A nanobody against the antidote protein HigA

The surface covered by this nanobody was largely helical: a hydrophobic patch of leucines, a phenylalanine, a tryptophan and a methionine, bordered by charged side chains and short loops. It belonged to an addiction module antidote protein of the HigA family, from Alphaproteobacteria. Every structure and outcome here came from computation, and none from experiment.

The target sequence: MARIVSRCPTHPGALLREDVIPATERSKAEIARLLGISRQHLYDILAERKPVSPEVGVRLGKLFGNGPGLWIRMQAAYDEW

The starting nanobody: QVQLQESGGGLVQAGGSLRLTCALSERLRNLILMGWFRQPPGKEREFVASLLSGIGETHYTDSVKGRFTISRDNAENTLYLQMNSLKTEDTAVYYCAALVILEDEYFTTGWYWGQGTQVTVSS

Predicted structure:
Amino acid sequence: MARIVSRCPTHPGALLREDVIPATERSKAEIARLLGISRQHLYDILAERKPVSPEVGVRLGKLFGNGPGLWIRMQAAYDEW
Amino acid sequence: QVQLQESGGGLVQAGGSLRLTCALSERLRNLILMGWFRQPPGKEREFVASLLSGIGETHYTDSVKGRFTISRDNAENTLYLQMNSLKTEDTAVYYCAALVILEDEYFTTGWYWGQGTQVTVSS
Repeated sequence: MARIVSRCPTHPGALLREDVIPATERSKAEIARLLGISRQHLYDILAERKPVSPEVGVRLGKLFGNGPGLWIRMQAAYDEW
Repeated sequence: QVQLQESGGGLVQAGGSLRLTCALSERLRNLILMGWFRQPPGKEREFVASLLSGIGETHYTDSVKGRFTISRDNAENTLYLQMNSLKTEDTAVYYCAALVILEDEYFTTGWYWGQGTQVTVSS
């Protein structure tokens, strides 16, 4: 029986920190401004100290165009781990 | 299979203009940005410009600001790079790229790349 080895789902902050924000070539400060959240709030998310709330999920979905659901589902999957 | 196809490259004299086009074969799910990168002769690939998929905010590397304009046409699934006031240092292979989030069990990212189009700026 072949089974996908389960591992900790990606925290949205880790995805943003390691992949998404670097790809934008913009500073974290600029991303926080575009999201309409404080720099400290963004830093806490990127450090995985705070979750992506539904409100932040909506803002991320608008900024990147992929809708709030993906971000909210990603956080929920992480939380259930 | 999703493909990105660049066109519009060629040979142009310094001070001239070119318009690069990147056609996507279909819409990408969870597309978060598109951009242009270039690889000058003997150098590593470098960032040129990007466009955030949601709000359309654009960003440029310093050496091209004011000369290059990134834009897209959602109806045609097409990304553009208008290059004005070209300089010999703009000579490079230009690549179109798109970053998506893969909604698998792990929520990973994936890059799609075109095969590149040569831009040569002669003096």

Residues were numbered sequentially along each chain, without an antibody numbering scheme. Each step made one or two swaps in the parent sequence, meaning the best design up to that point, and was compared with it.

The first step put proline in place of Ile32, a residue in the binder's CDR1 loop that rested against the target's Phe64. Predicted binding was unchanged, and the parent sequence stayed. Proline also reached Phe64, apparently supplying enough nonpolar surface, although a backbone hydrogen bond from the binder's Gly54 to that residue disappeared.

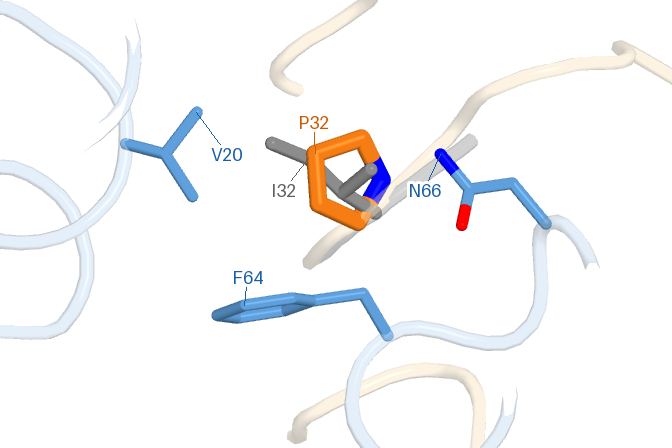
Proline (orange) in place of Ile32 (gray), with the target's Val20, Phe64 and Asn66 in blue. Here and below, any dashes link polar atoms that lie close in one sampled model; the text goes by what most predictions agree on, which may be fewer bonds.

Next came leucine in place of both Gly54 and Phe107. The glycine, in CDR2, made backbone hydrogen bonds with the target's Leu63 and Phe64, while the phenylalanine, in CDR3, covered Leu70, Arg73 and Met74. The variant scored far below the parent sequence. It yielded no reliable pose, so contacts could not explain the drop.

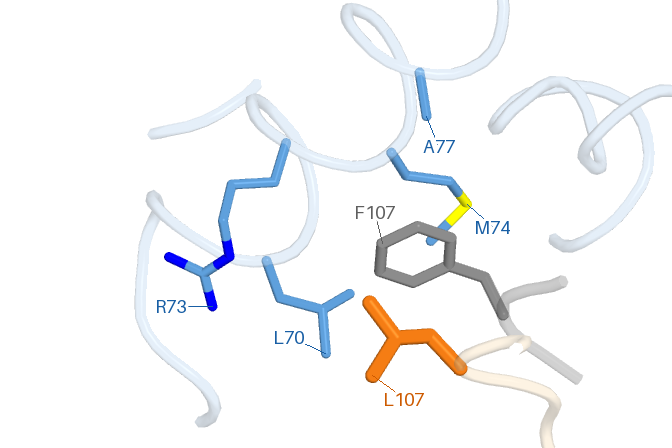
Leucine in place of Phe107, laid onto the earlier pose near the target's Leu70, Arg73 and Met74.

Valine in place of Gly54 then changed that backbone-bonding position alone. The swap was predicted to be very damaging. Valine met the target's Gly65, but the bonds to Leu63 and Phe64 were gone, as was the one from the binder's Ile55 to Leu63. Such a close approach of two backbones probably needed glycine's small size or flexibility.

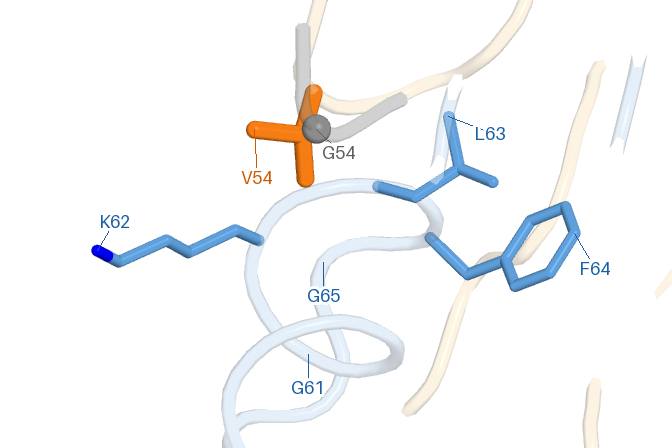
Valine in place of Gly54, beside the target's Leu63, Phe64 and Gly65.

The following step put arginine in place of Glu57 and glutamate in place of Ile101. Glu57, in CDR2, formed a salt bridge with the target's Arg26, and Ile101, in CDR3, nestled among Leu15, Leu70 and Trp71. Predicted binding was greatly reduced, and no dependable pose emerged. Repulsion from Arg26 and a charge forced into a hydrophobic patch were both plausible causes.

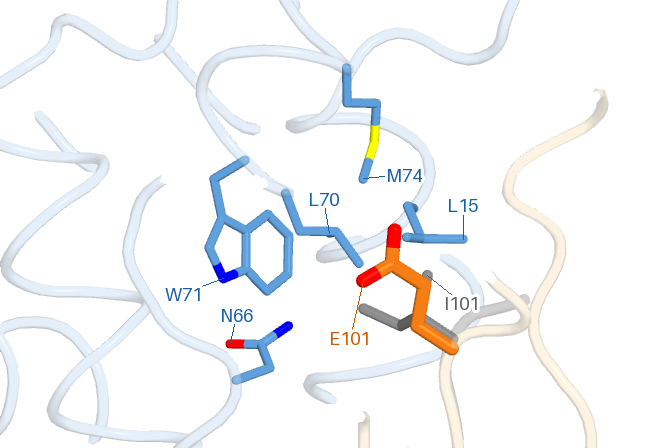
Glutamate in place of Ile101, laid onto the earlier pose among the target's Leu15, Leu70 and Trp71.

Leucine in place of Ile32, beside the target's Phe64, was paired with aspartate in place of Glu57, the partner of Arg26. This design ranked higher and became the parent sequence. Leucine reached Val20 and Asn66 as well as Phe64, while the shorter acid kept the salt bridge. Broader packing may have helped, but neither swap was tested alone.

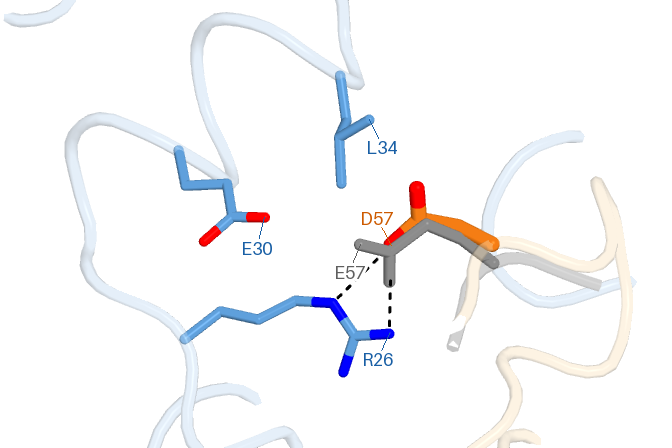
Aspartate in place of Glu57, with the target's Arg26, Glu30 and Leu34.

Isoleucine in place of Leu32 came next, with proline in place of Glu105 in CDR3. The leucine touched the target's Val20, Phe64 and Asn66, whereas the glutamate had no lasting contact. The pair was predicted to be harmless, but was not kept. Isoleucine held Phe64 and Asn66, and proline only grazed Val5 and Pro9, suggesting a peripheral position.

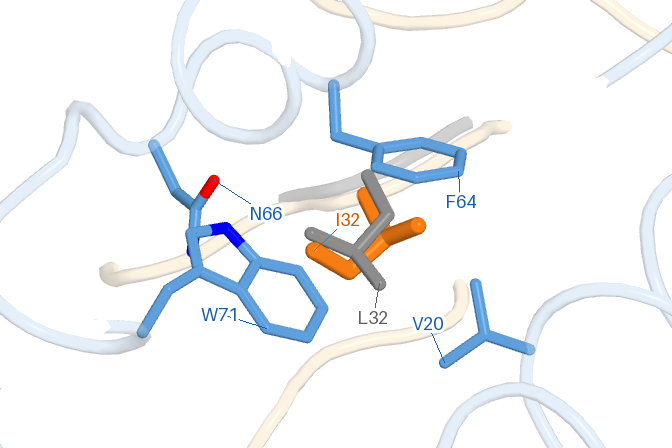
Isoleucine in place of Leu32, near the target's Val20, Phe64 and Asn66.

Another step put glutamine in place of Leu32, against the same three target residues, and tryptophan in place of the salt-bridging Asp57. It ranked lower. The pose shifted, glutamine made no stable contact, and tryptophan spread across the target's Thr24, Arg26, Ile31, Leu63 and Phe64. That new surface seemingly did not repay the lost salt bridge and leucine packing.

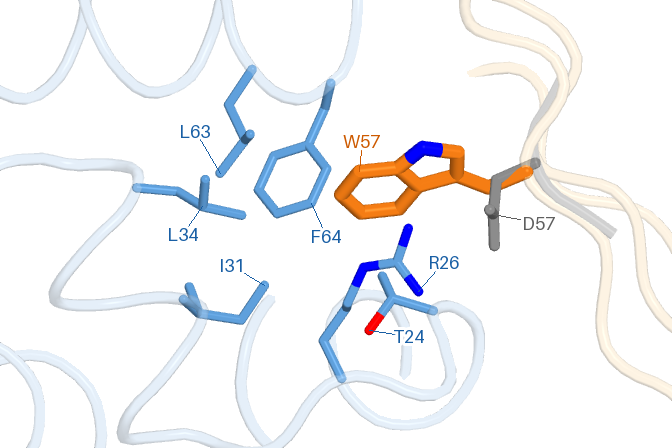
Tryptophan in place of Asp57, with the old binder laid onto the new pose near the target's Arg26, Leu63 and Phe64.

Within CDR1, proline in place of Leu31 accompanied isoleucine in place of Leu32. The first leucine merely brushed the target's Phe64, while the second lay firmly against it. The variant scored level with the parent sequence, which was retained. Both newcomers kept their predecessors' contacts, which probably explained the tolerance.

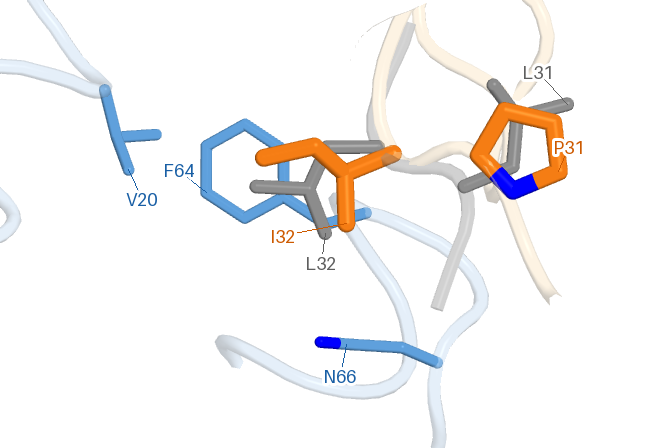
Proline in place of Leu31 and isoleucine in place of Leu32, by the target's Val20, Phe64 and Asn66.

Phenylalanine in place of Leu32 brought a ring to the site formed by the target's Val20, Phe64 and Asn66. The swap was predicted to be harmful. The ring kept Val20 and Phe64 but missed Asn66, and the binder's Leu33 lost touch with the target's Ala23. The site appeared to suit a smaller nonpolar side chain.

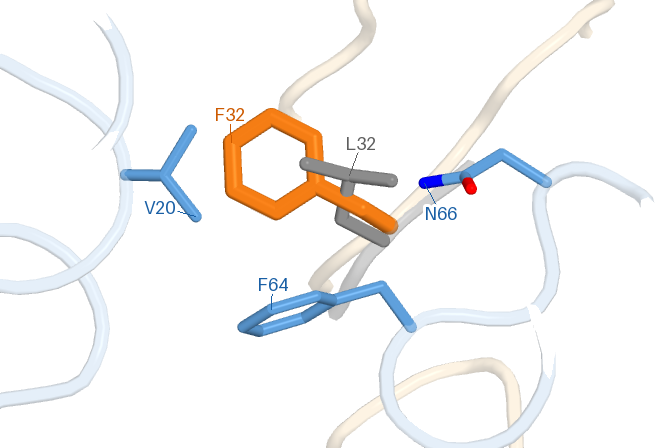
Phenylalanine in place of Leu32, with the target's Val20, Phe64 and Asn66.

In CDR3, tyrosine in place of Phe107 came with valine in place of Gly110. The phenylalanine lay on the target's Leu70 and Met74, and the glycine had no consistent partner. Predicted binding was improved, and both swaps were carried forward. Tyrosine kept the same contacts, valine made no steady ones, and the binder's Asn30 gained a hydrogen bond to the target's Asn66. The effect may have been indirect, since contacts at the swapped positions did not explain it.

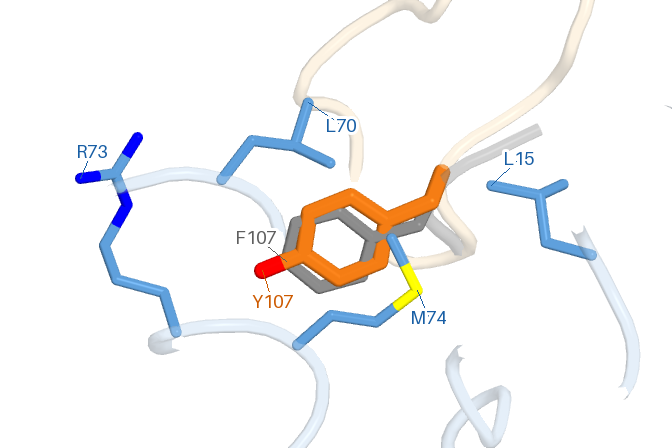
Tyrosine in place of Phe107, near the target's Leu70, Arg73 and Met74.

In CDR2, tryptophan went in place of Thr58, and tyrosine in place of His59. The threonine skimmed the target's Arg26, while the histidine lay against Glu25 and Arg26 and hydrogen-bonded to the Glu25 backbone. This design ranked far lower. Tryptophan stayed marginal, tyrosine kept the packing without the bond, and the binder's Asp57 lost contact with Leu34. The missing bond was a possible cause, though the swaps were not separated.

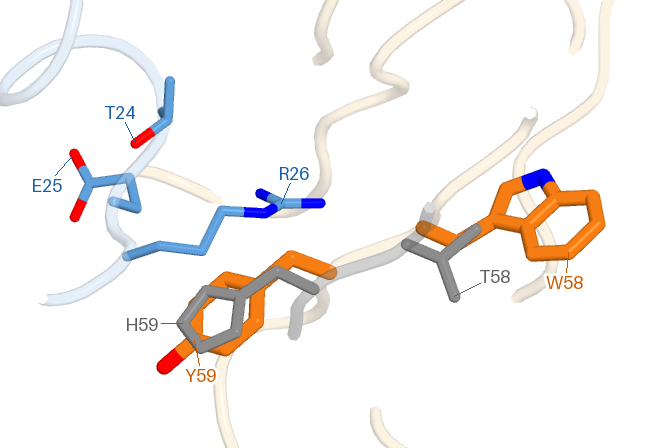
Tryptophan in place of Thr58 and tyrosine in place of His59, beside the target's Thr24, Glu25 and Arg26.

Threonine in place of Ser53 was then combined with tyrosine in place of Glu105. The serine lightly touched the target's Phe64 and Gly65, and the glutamate had no regular contact. The pair was predicted to be tolerated, without displacing the parent sequence. Threonine kept the light touch and tyrosine just reached Pro9, so neither seemed to contribute much.

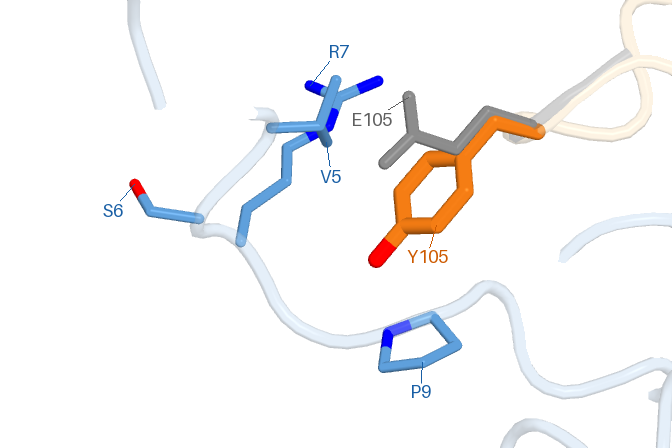
Tyrosine in place of Glu105, near the target's Val5, Arg7 and Pro9.

Valine in place of Leu52 and glutamine in place of Gly54 followed. The leucine sat among the target's Thr24, Arg26, Leu63 and Phe64, next to the glycine's backbone bonds. Predicted binding was sharply reduced. In a shifted pose, valine touched Ala23 and Phe64, and glutamine touched Phe64 and Gly65 without those bonds. Losing glycine could have sufficed, leaving the valine's share uncertain.

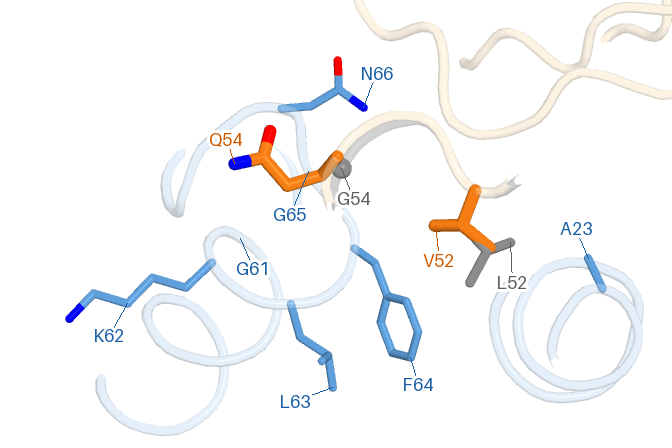
Valine in place of Leu52 and glutamine in place of Gly54, with the old binder laid onto the new pose by the target's Ala23, Phe64 and Gly65.

The next swap was phenylalanine in place of Leu99, a CDR3 residue that scarcely reached the target's Val20 and Ala23. It was predicted to be advantageous and entered the parent sequence. The ring settled against Asp19, Val20 and Ala23. It likely filled space that leucine had left open, outweighing a lost hydrogen bond from the binder's Thr109 to Asp19.

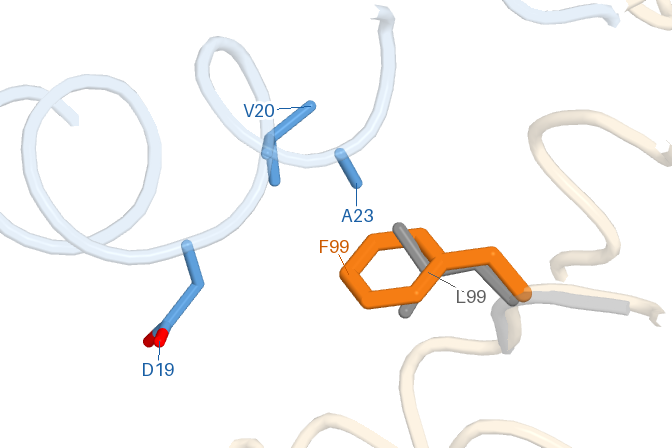
Phenylalanine in place of Leu99, with the target's Asp19, Val20 and Ala23.

Tyrosine in place of Thr58, at the fringe of the target's Arg26, came with methionine in place of Tyr107, which covered Leu70 and Met74. The variant ranked about the same and was set aside. Tyrosine hardly met Arg26, and methionine kept only Met74. A new backbone bond from the binder's Ile55 to the target's Lys62 may have offset losses elsewhere.

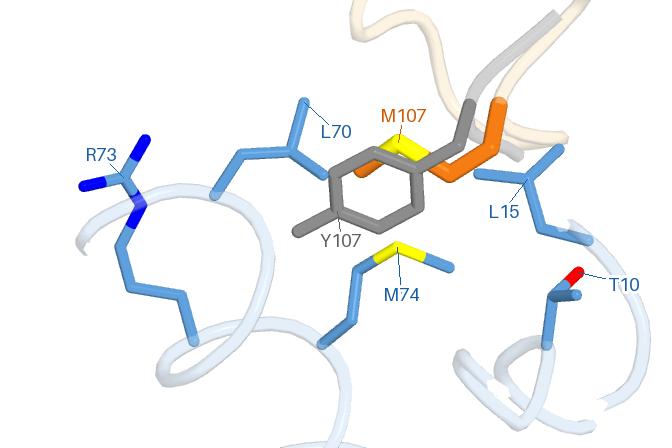
Methionine in place of Tyr107, near the target's Leu70, Arg73 and Met74.

Asparagine in place of Gly54 was joined by lysine in place of Trp111. The glycine bonded to the target's Leu63 and Phe64, and the tryptophan, in CDR3, leaned on Ala23. The design scored far below the parent sequence, with no trustworthy pose. This matched the other replacements of Gly54, although the lysine may also have contributed.

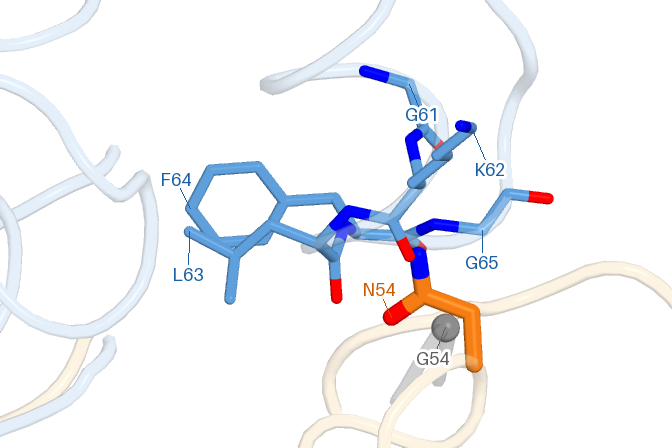
Asparagine in place of Gly54, laid onto the earlier pose beside the target's Leu63, Phe64 and Gly65.

The best design overall carried Leu32, Asp57, Phe99, Tyr107 and Val110. It ranked far higher than the starting nanobody, and its interface was predicted with confidence.

Its sequence: QVQLQESGGGLVQAGGSLRLTCALSERLRNLLLMGWFRQPPGKEREFVASLLSGIGDTHYTDSVKGRFTISRDNAENTLYLQMNSLKTEDTAVYYCAAFVILEDEYYTTVWYWGQGTQVTVSS

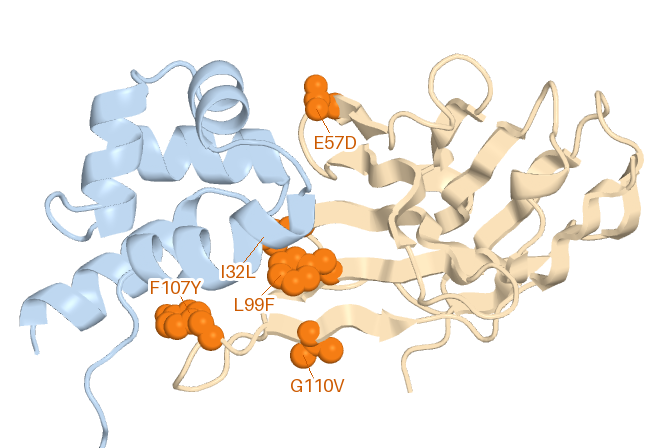
The whole final complex, with the target pale blue, the binder pale orange and the side chains that differ from the start as orange spheres.

So what did this target want from a binder? In CDR2, the predictions favored glycine at position 54, with its backbone against the target's Leu63 and Phe64. Around it they favored keeping the hydrophobic Leu52, an acid at 57 facing the target's Arg26, and His59 bonded to the Glu25 backbone, although the evidence for these came from paired swaps.

Over the hydrophobic patch, they favored a modest aliphatic side chain at binder position 32 and an aromatic ring at 99. The best design also kept the nonpolar Ile101 and paired Tyr107 with Val110, while positions 31, 53 and 105 appeared permissive. The predictions argued most directly against a side chain at 54 or a bulky aromatic at 32, and more tentatively against losing the acid at 57, replacing His59 or putting a charge at 101.